# Editing a minibinder against a four-helix bundle protein

The target was a four-helix bundle protein from Roseisolibacter agri.

Target sequence: MQPARRPSQPAVSFRDLRVWQEAIKLVVDVRPLCANLRQSRHWDLADQLRRAARSVHANLAEGWGRRTVRDRAKFYTESWSSLQEVETLLIEASTDDCTPAELLQPCIRRVHNTTRLLSAFRRATREKTESAEAEDGTAEDGTASNDEA

Starting binder sequence: MSKLYELAFEALDLAEEILKAKKEGKDSSELEKKFNEVLEELKEEAKKEKAKGNKYAQYIFASSSALAPGEAHPGDVSFLRRMFKKFLELEKQ

All structures and changes in binding described here were computed, and none was checked by measurement.

## Step 1: H73Y

H73Y was predicted to weaken binding. His73, in a binder loop, had rested against the target's Arg116. With tyrosine there, the complex could not be modelled reliably, so no new contacts could explain the result. The starting design remained the parent sequence, the best so far and the basis for the next edit.

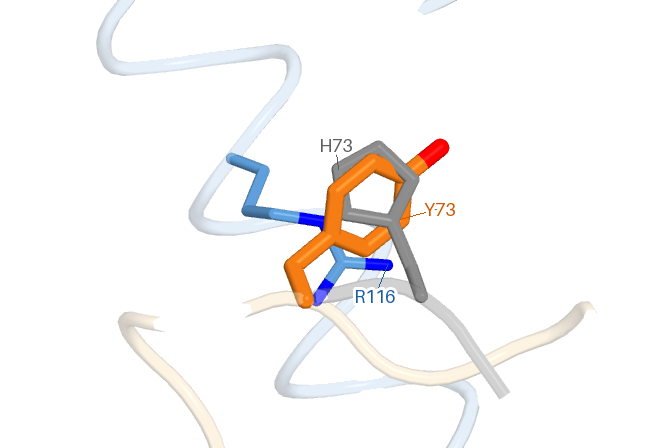
H73Y near target Arg116, with the old side chain in gray, the new one in orange and target residues in blue. The close-ups each come from a single predicted structure, whose polar contacts are dashed; the text goes by what most predictions agree on, which may be fewer bonds.

## Step 2: E71M/D76E

The calculation disfavored E71M/D76E, and neither edit was kept. In the binder loop, Met71 lay against target Arg109 as Glu71 had. On binder helix 4, Asp76 had formed a salt bridge with target Arg116, whereas the longer Glu76 leaned on target His112 instead. Binder Gln58 also lost its hydrogen bond to the backbone of target Thr99. These lost polar contacts may explain the decline, but the two edits could not be judged separately.

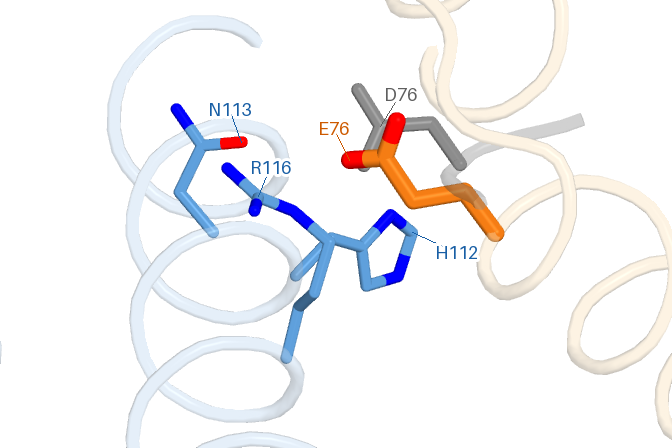
D76E with target His112, Asn113 and Arg116.

## Step 3: F79Y

Predicted affinity increased with F79Y, which entered the parent sequence. Phe79, on binder helix 4, had sat against the target's Glu87 and His112. Tyrosine preserved both contacts and added a hydrogen bond to Glu87. Its hydroxyl probably suited this partly polar surface, offering the carboxylate a donor without sacrificing the aromatic ring.

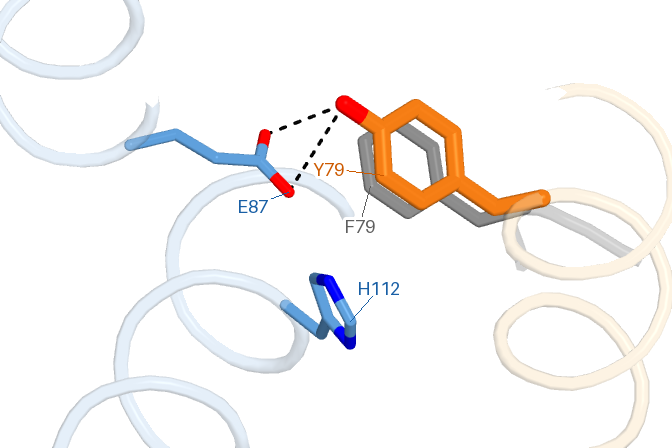
F79Y with target Glu87 and His112.

## Step 4: F87A

F87A was predicted to weaken binding sharply and was discarded. The binder's Phe87, on helix 4, had covered target Ile91, while alanine made no lasting contact with the target. Elsewhere, binder Ser63 lost touch with target Ile108, and binder Lys50 came up against target Asp97. A methyl group was presumably too small to replace the ring in shielding hydrophobic Ile91 from water.

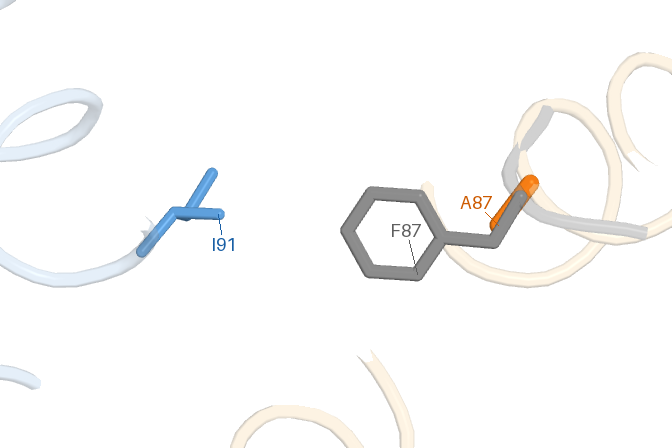
F87A with target Ile91.

## Step 5: S63A

S63A left predicted affinity essentially unchanged and was not carried forward. Serine and alanine at this position on binder helix 3 both touched target Ile108. The serine hydroxyl had made no hydrogen bond to the target, which may be why another small side chain served about as well.

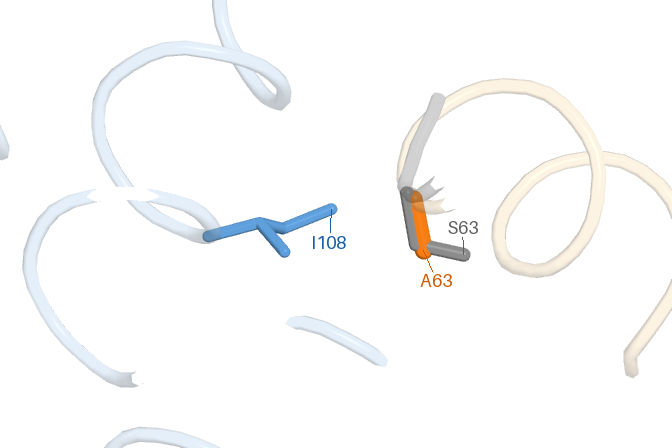
S63A with target Ile108.

## Step 6: Q58W/S65R

The calculation favored Q58W/S65R, and both edits, on binder helix 3, joined the parent sequence. Gln58 had touched target Leu104 and hydrogen-bonded to the backbone of Thr99. Trp58 retained that bond, which its indole NH could donate, and traded the Leu104 contact for contacts with target Ser94 and Ala101. Arg65 kept the hydrogen bond that serine had made to target Gln105, lay along Gln105 and Glu102, and formed a salt bridge with Glu102.

Elsewhere, binder Lys50 gained contact with target Thr95, and binder Tyr59 lost its hydrogen bond to target Glu87. Both larger side chains plausibly helped by covering more surface while preserving polar bonds, but neither could be credited alone.

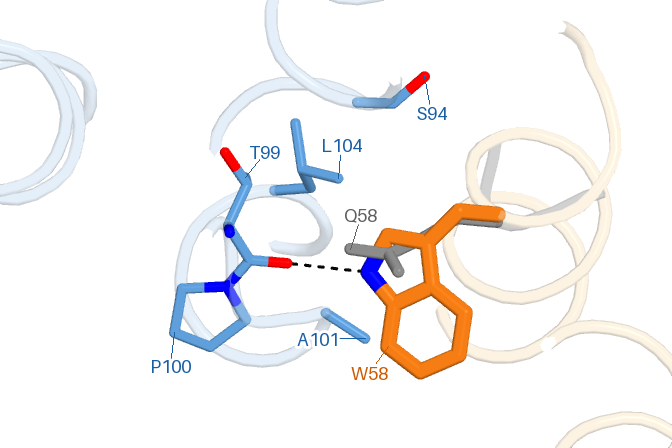
Q58W with target Ser94, Thr99, Pro100, Ala101 and Leu104.

## Step 7: A66L

A66L was predicted to strengthen binding and was adopted. Ala66, on binder helix 3, had only grazed target Gln105 and Arg109, whereas leucine settled against both. These residues have polar tips, but their methylene groups offer a nonpolar surface that leucine probably exploited.

The surrounding contacts shifted too. Target Arg109 gained a hydrogen bond with the backbone of binder Glu71 and a salt bridge with binder Asp76. Binder His73 left target Arg116, and binder Arg65 lost its contact and salt bridge with target Glu102, so the predicted gain did not require that bridge.

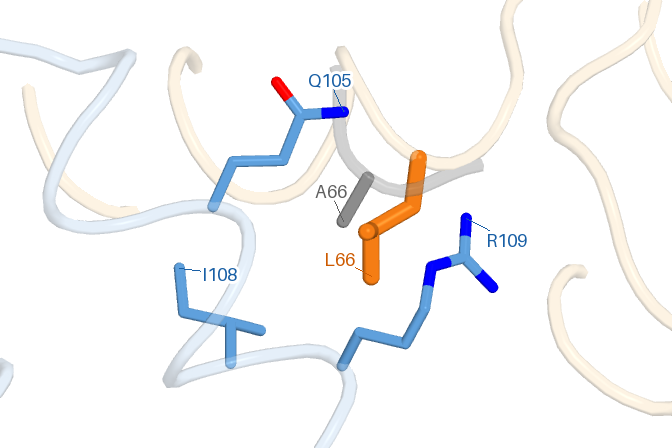
A66L with target Gln105, Ile108 and Arg109.

## Step 8: L66E

With L66E, predicted affinity decreased steeply, and the parent sequence kept leucine. Binder Glu66 still lay against target Gln105 and Arg109, and binder Arg65 regained contact with target Glu102. However, the glutamate formed no salt bridge with Arg109. Partly burying a carboxylate where leucine had been likely carried a large cost in lost hydration.

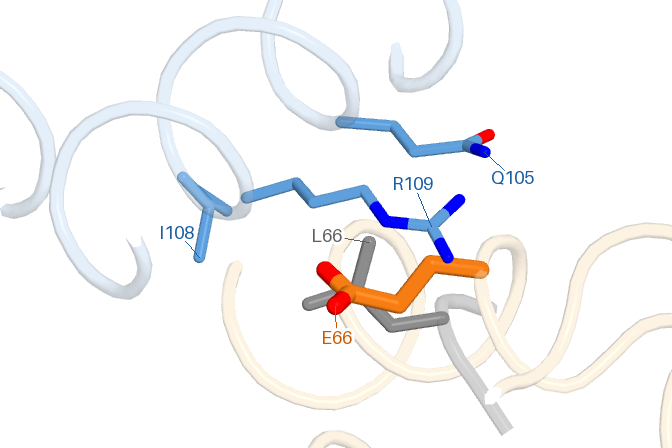
L66E with target Gln105, Ile108 and Arg109.

## Step 9: Y79L

Y79L was disfavored by the calculation, so tyrosine stayed. Both side chains touched target His112 from binder helix 4, and the edit also brought binder Leu80 against that histidine. In the parent sequence, Tyr79 no longer showed its hydrogen bond to target Glu87, so losing that bond could not be assumed to be the cause. A flat ring may simply have matched the histidine better than branched leucine did.

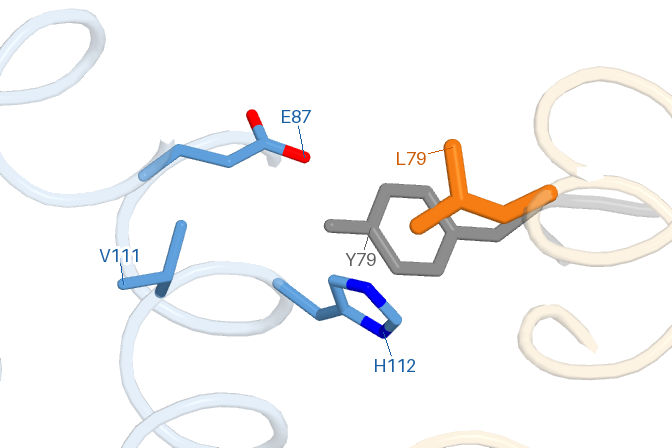
Y79L with target Glu87, Val111 and His112.

## Step 10: K55L

The calculation was indifferent to K55L, and the parent sequence stood. From a binder loop, Lys55 had only brushed target Ile91, Ser94 and Thr95, and leucine did the same. Binder Arg65 picked up contact with target Glu102. Position 55 seemed too peripheral for the added hydrophobicity to pay off.

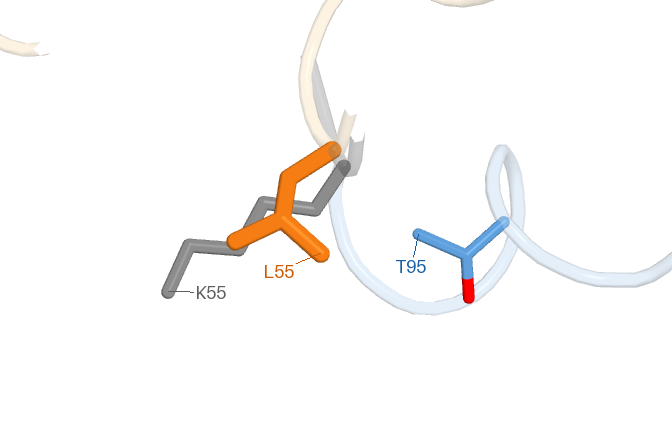
K55L with target Thr95.

## Step 11: A62K

A62K was strongly disfavored by the calculation and was dropped. Ala62, on binder helix 3, had nestled against target Ala101 and Leu104. Lys62 lost both contacts and showed a backbone hydrogen bond with target Gln105 instead. Binder Trp58 lost its hold on target Thr99 and Ala101, and binder Lys50 exchanged its hydrogen bond to the backbone of target Asp96 for a salt bridge with Asp97.

Binder Tyr59 regained contact and a hydrogen bond with target Glu87, but the new polar interactions did not compensate. The rearrangement suggested that a long, charged side chain could not fit this snug nonpolar site.

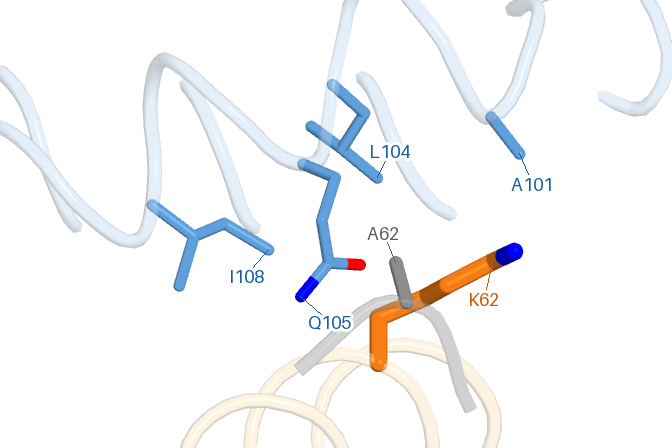
A62K with target Ala101, Leu104, Gln105 and Ile108.

## Step 12: R65W

Predicted affinity decreased with R65W, and arginine was retained. On binder helix 3, tryptophan still leaned on target Gln105 but lacked arginine's hydrogen bond to it. Binder Glu71 also switched from a backbone hydrogen bond with target Arg109 to a salt bridge. Bulk alone appeared to be a poor substitute for a flexible donor able to reach the glutamine's amide.

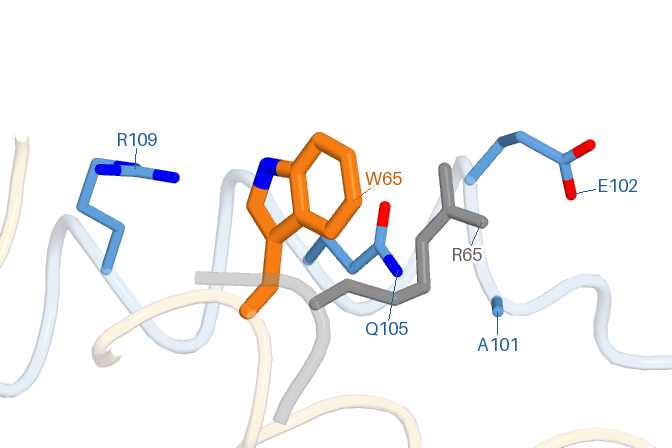
R65W with target Ala101, Glu102, Gln105 and Arg109.

## Step 13: F87A

F87A, now made in the updated parent sequence, was again predicted to weaken binding greatly and was not kept. Shortening the helix 4 side chain once more removed its contact with target Ile91. This time no other contacts changed, which strengthened the inference that the ring itself mattered.

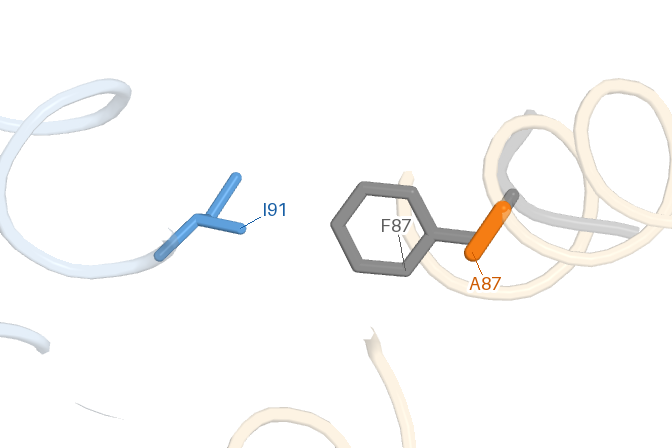
F87A with target Ile91.

## Step 14: G75S

G75S made no appreciable difference to predicted affinity, so glycine remained. Gly75, in a binder loop, had made only glancing contact with target His112. Serine hydrogen-bonded to that histidine through both its backbone and its side chain. Such bonds may merely have replaced bonds to water, yielding little net benefit.

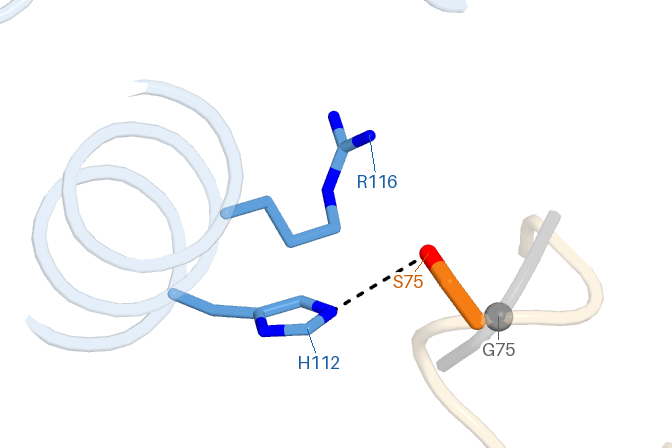
G75S with target His112 and Arg116.

## Step 15: K55Y/S63P

K55Y/S63P caused a large decrease in predicted affinity, and both edits were discarded. In the parent sequence, the binder's loop residue Lys55 had skimmed target Ile91, Ser94 and Thr95, while Ser63 had met target Ile108. The variant gave no trustworthy binding geometry from which to read contacts. Proline lacks a backbone NH and might have distorted binder helix 3, though a contribution from the tyrosine could not be excluded.

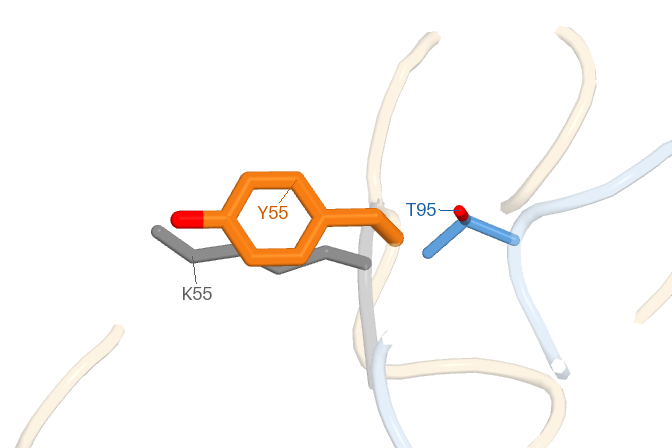
K55Y with target Thr95, shown with the variant laid onto the pose of the parent sequence.

## Step 16: S63A/R65I

S63A/R65I was predicted to weaken binding and was not adopted. On binder helix 3, Ala63 preserved serine's contact with target Ile108. Ile65 touched target Gln105 but could not form arginine's hydrogen bond to it. Because S63A alone had been neutral in an earlier parent sequence, R65I was the likelier cause, consistent with the loss of the same bond in R65W.

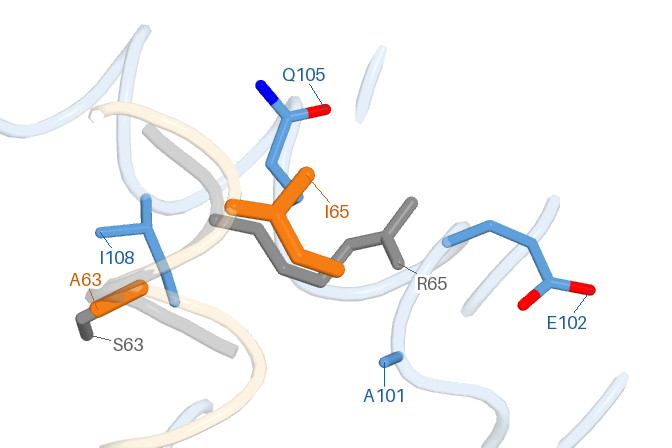
R65I and S63A with target Ala101, Glu102, Gln105 and Ile108.

## Step 17: L66D

The calculation heavily disfavored L66D, leaving leucine in place on binder helix 3. Aspartate maintained the contacts with target Gln105 and Arg109, and even added a hydrogen bond to the former and a salt bridge to the latter. Both acidic replacements thus fared badly, with or without a salt bridge. Nonpolar coverage was probably worth more here than pairing with the arginine's charge.

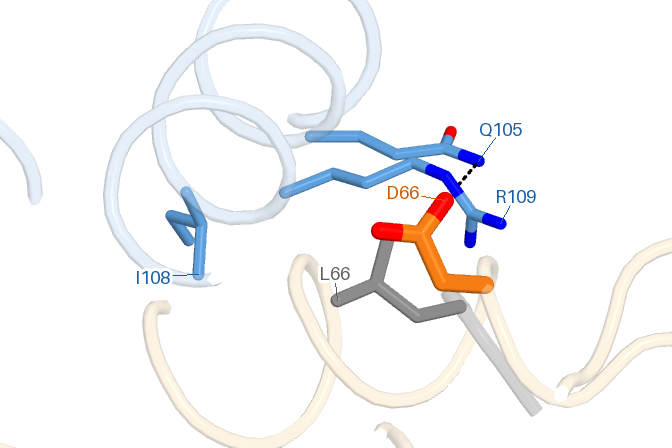
L66D with target Gln105, Ile108 and Arg109.

## What the target wanted from a binder

The best design carried Q58W/S65R/A66L/F79Y. It was predicted to bind much more strongly than the starting design, and its interface was modelled with confidence.

Final binder sequence: MSKLYELAFEALDLAEEILKAKKEGKDSSELEKKFNEVLEELKEEAKKEKAKGNKYAWYIFASSRLLAPGEAHPGDVSYLRRMFKKFLELEKQ

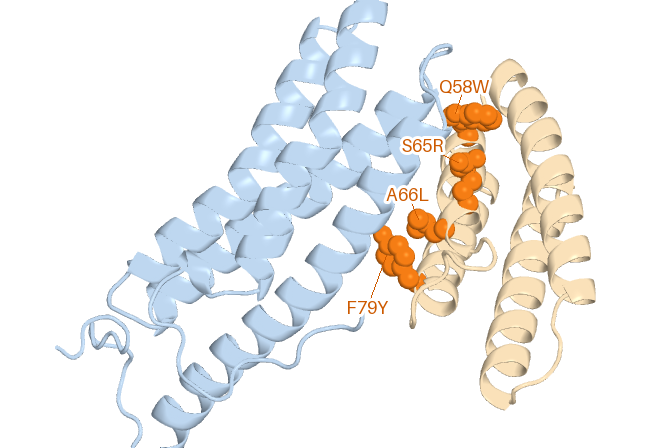
The whole final complex, with the target in pale blue, the binder in pale orange and side chains that differ from the start as orange spheres.

Binder helix 3 carried much of the modelled interface. The predictions favored a small residue at 62 against target Ala101 and Leu104, serine or alanine at 63 against Ile108, and hydrophobic leucine at 66 across Gln105 and Arg109. They also favored Trp58 and Arg65 as a pair, with hydrogen bonds to the target's Thr99 backbone and Gln105, respectively. On binder helix 4, they favored aromatic rings: tyrosine at 79 against target His112 and phenylalanine at 87 over target Ile91.

Several unedited positions supported this arrangement in the model. Binder Tyr56, Tyr59 and Phe61 added coverage around target Leu90, Ile91, Ser94, Ala101 and Ile108. Binder Lys50 hydrogen-bonded to the target backbone at Ser94 and Asp96, while binder Glu71, His73 and Asp76 made polar contacts with target Arg109.

The predictions argued against lysine at binder position 62, acidic residues at 66, bulky hydrophobic residues at 65, tyrosine at 73, leucine at 79 and alanine at 87. E71M/D76E and K55Y/S63P were disfavored as pairs, while K55L and G75S offered no clear gain. Overall, the calculation favored close nonpolar and aromatic contact with existing hydrogen bonds largely preserved, and an extra hydrogen bond or salt bridge did not guarantee a better design.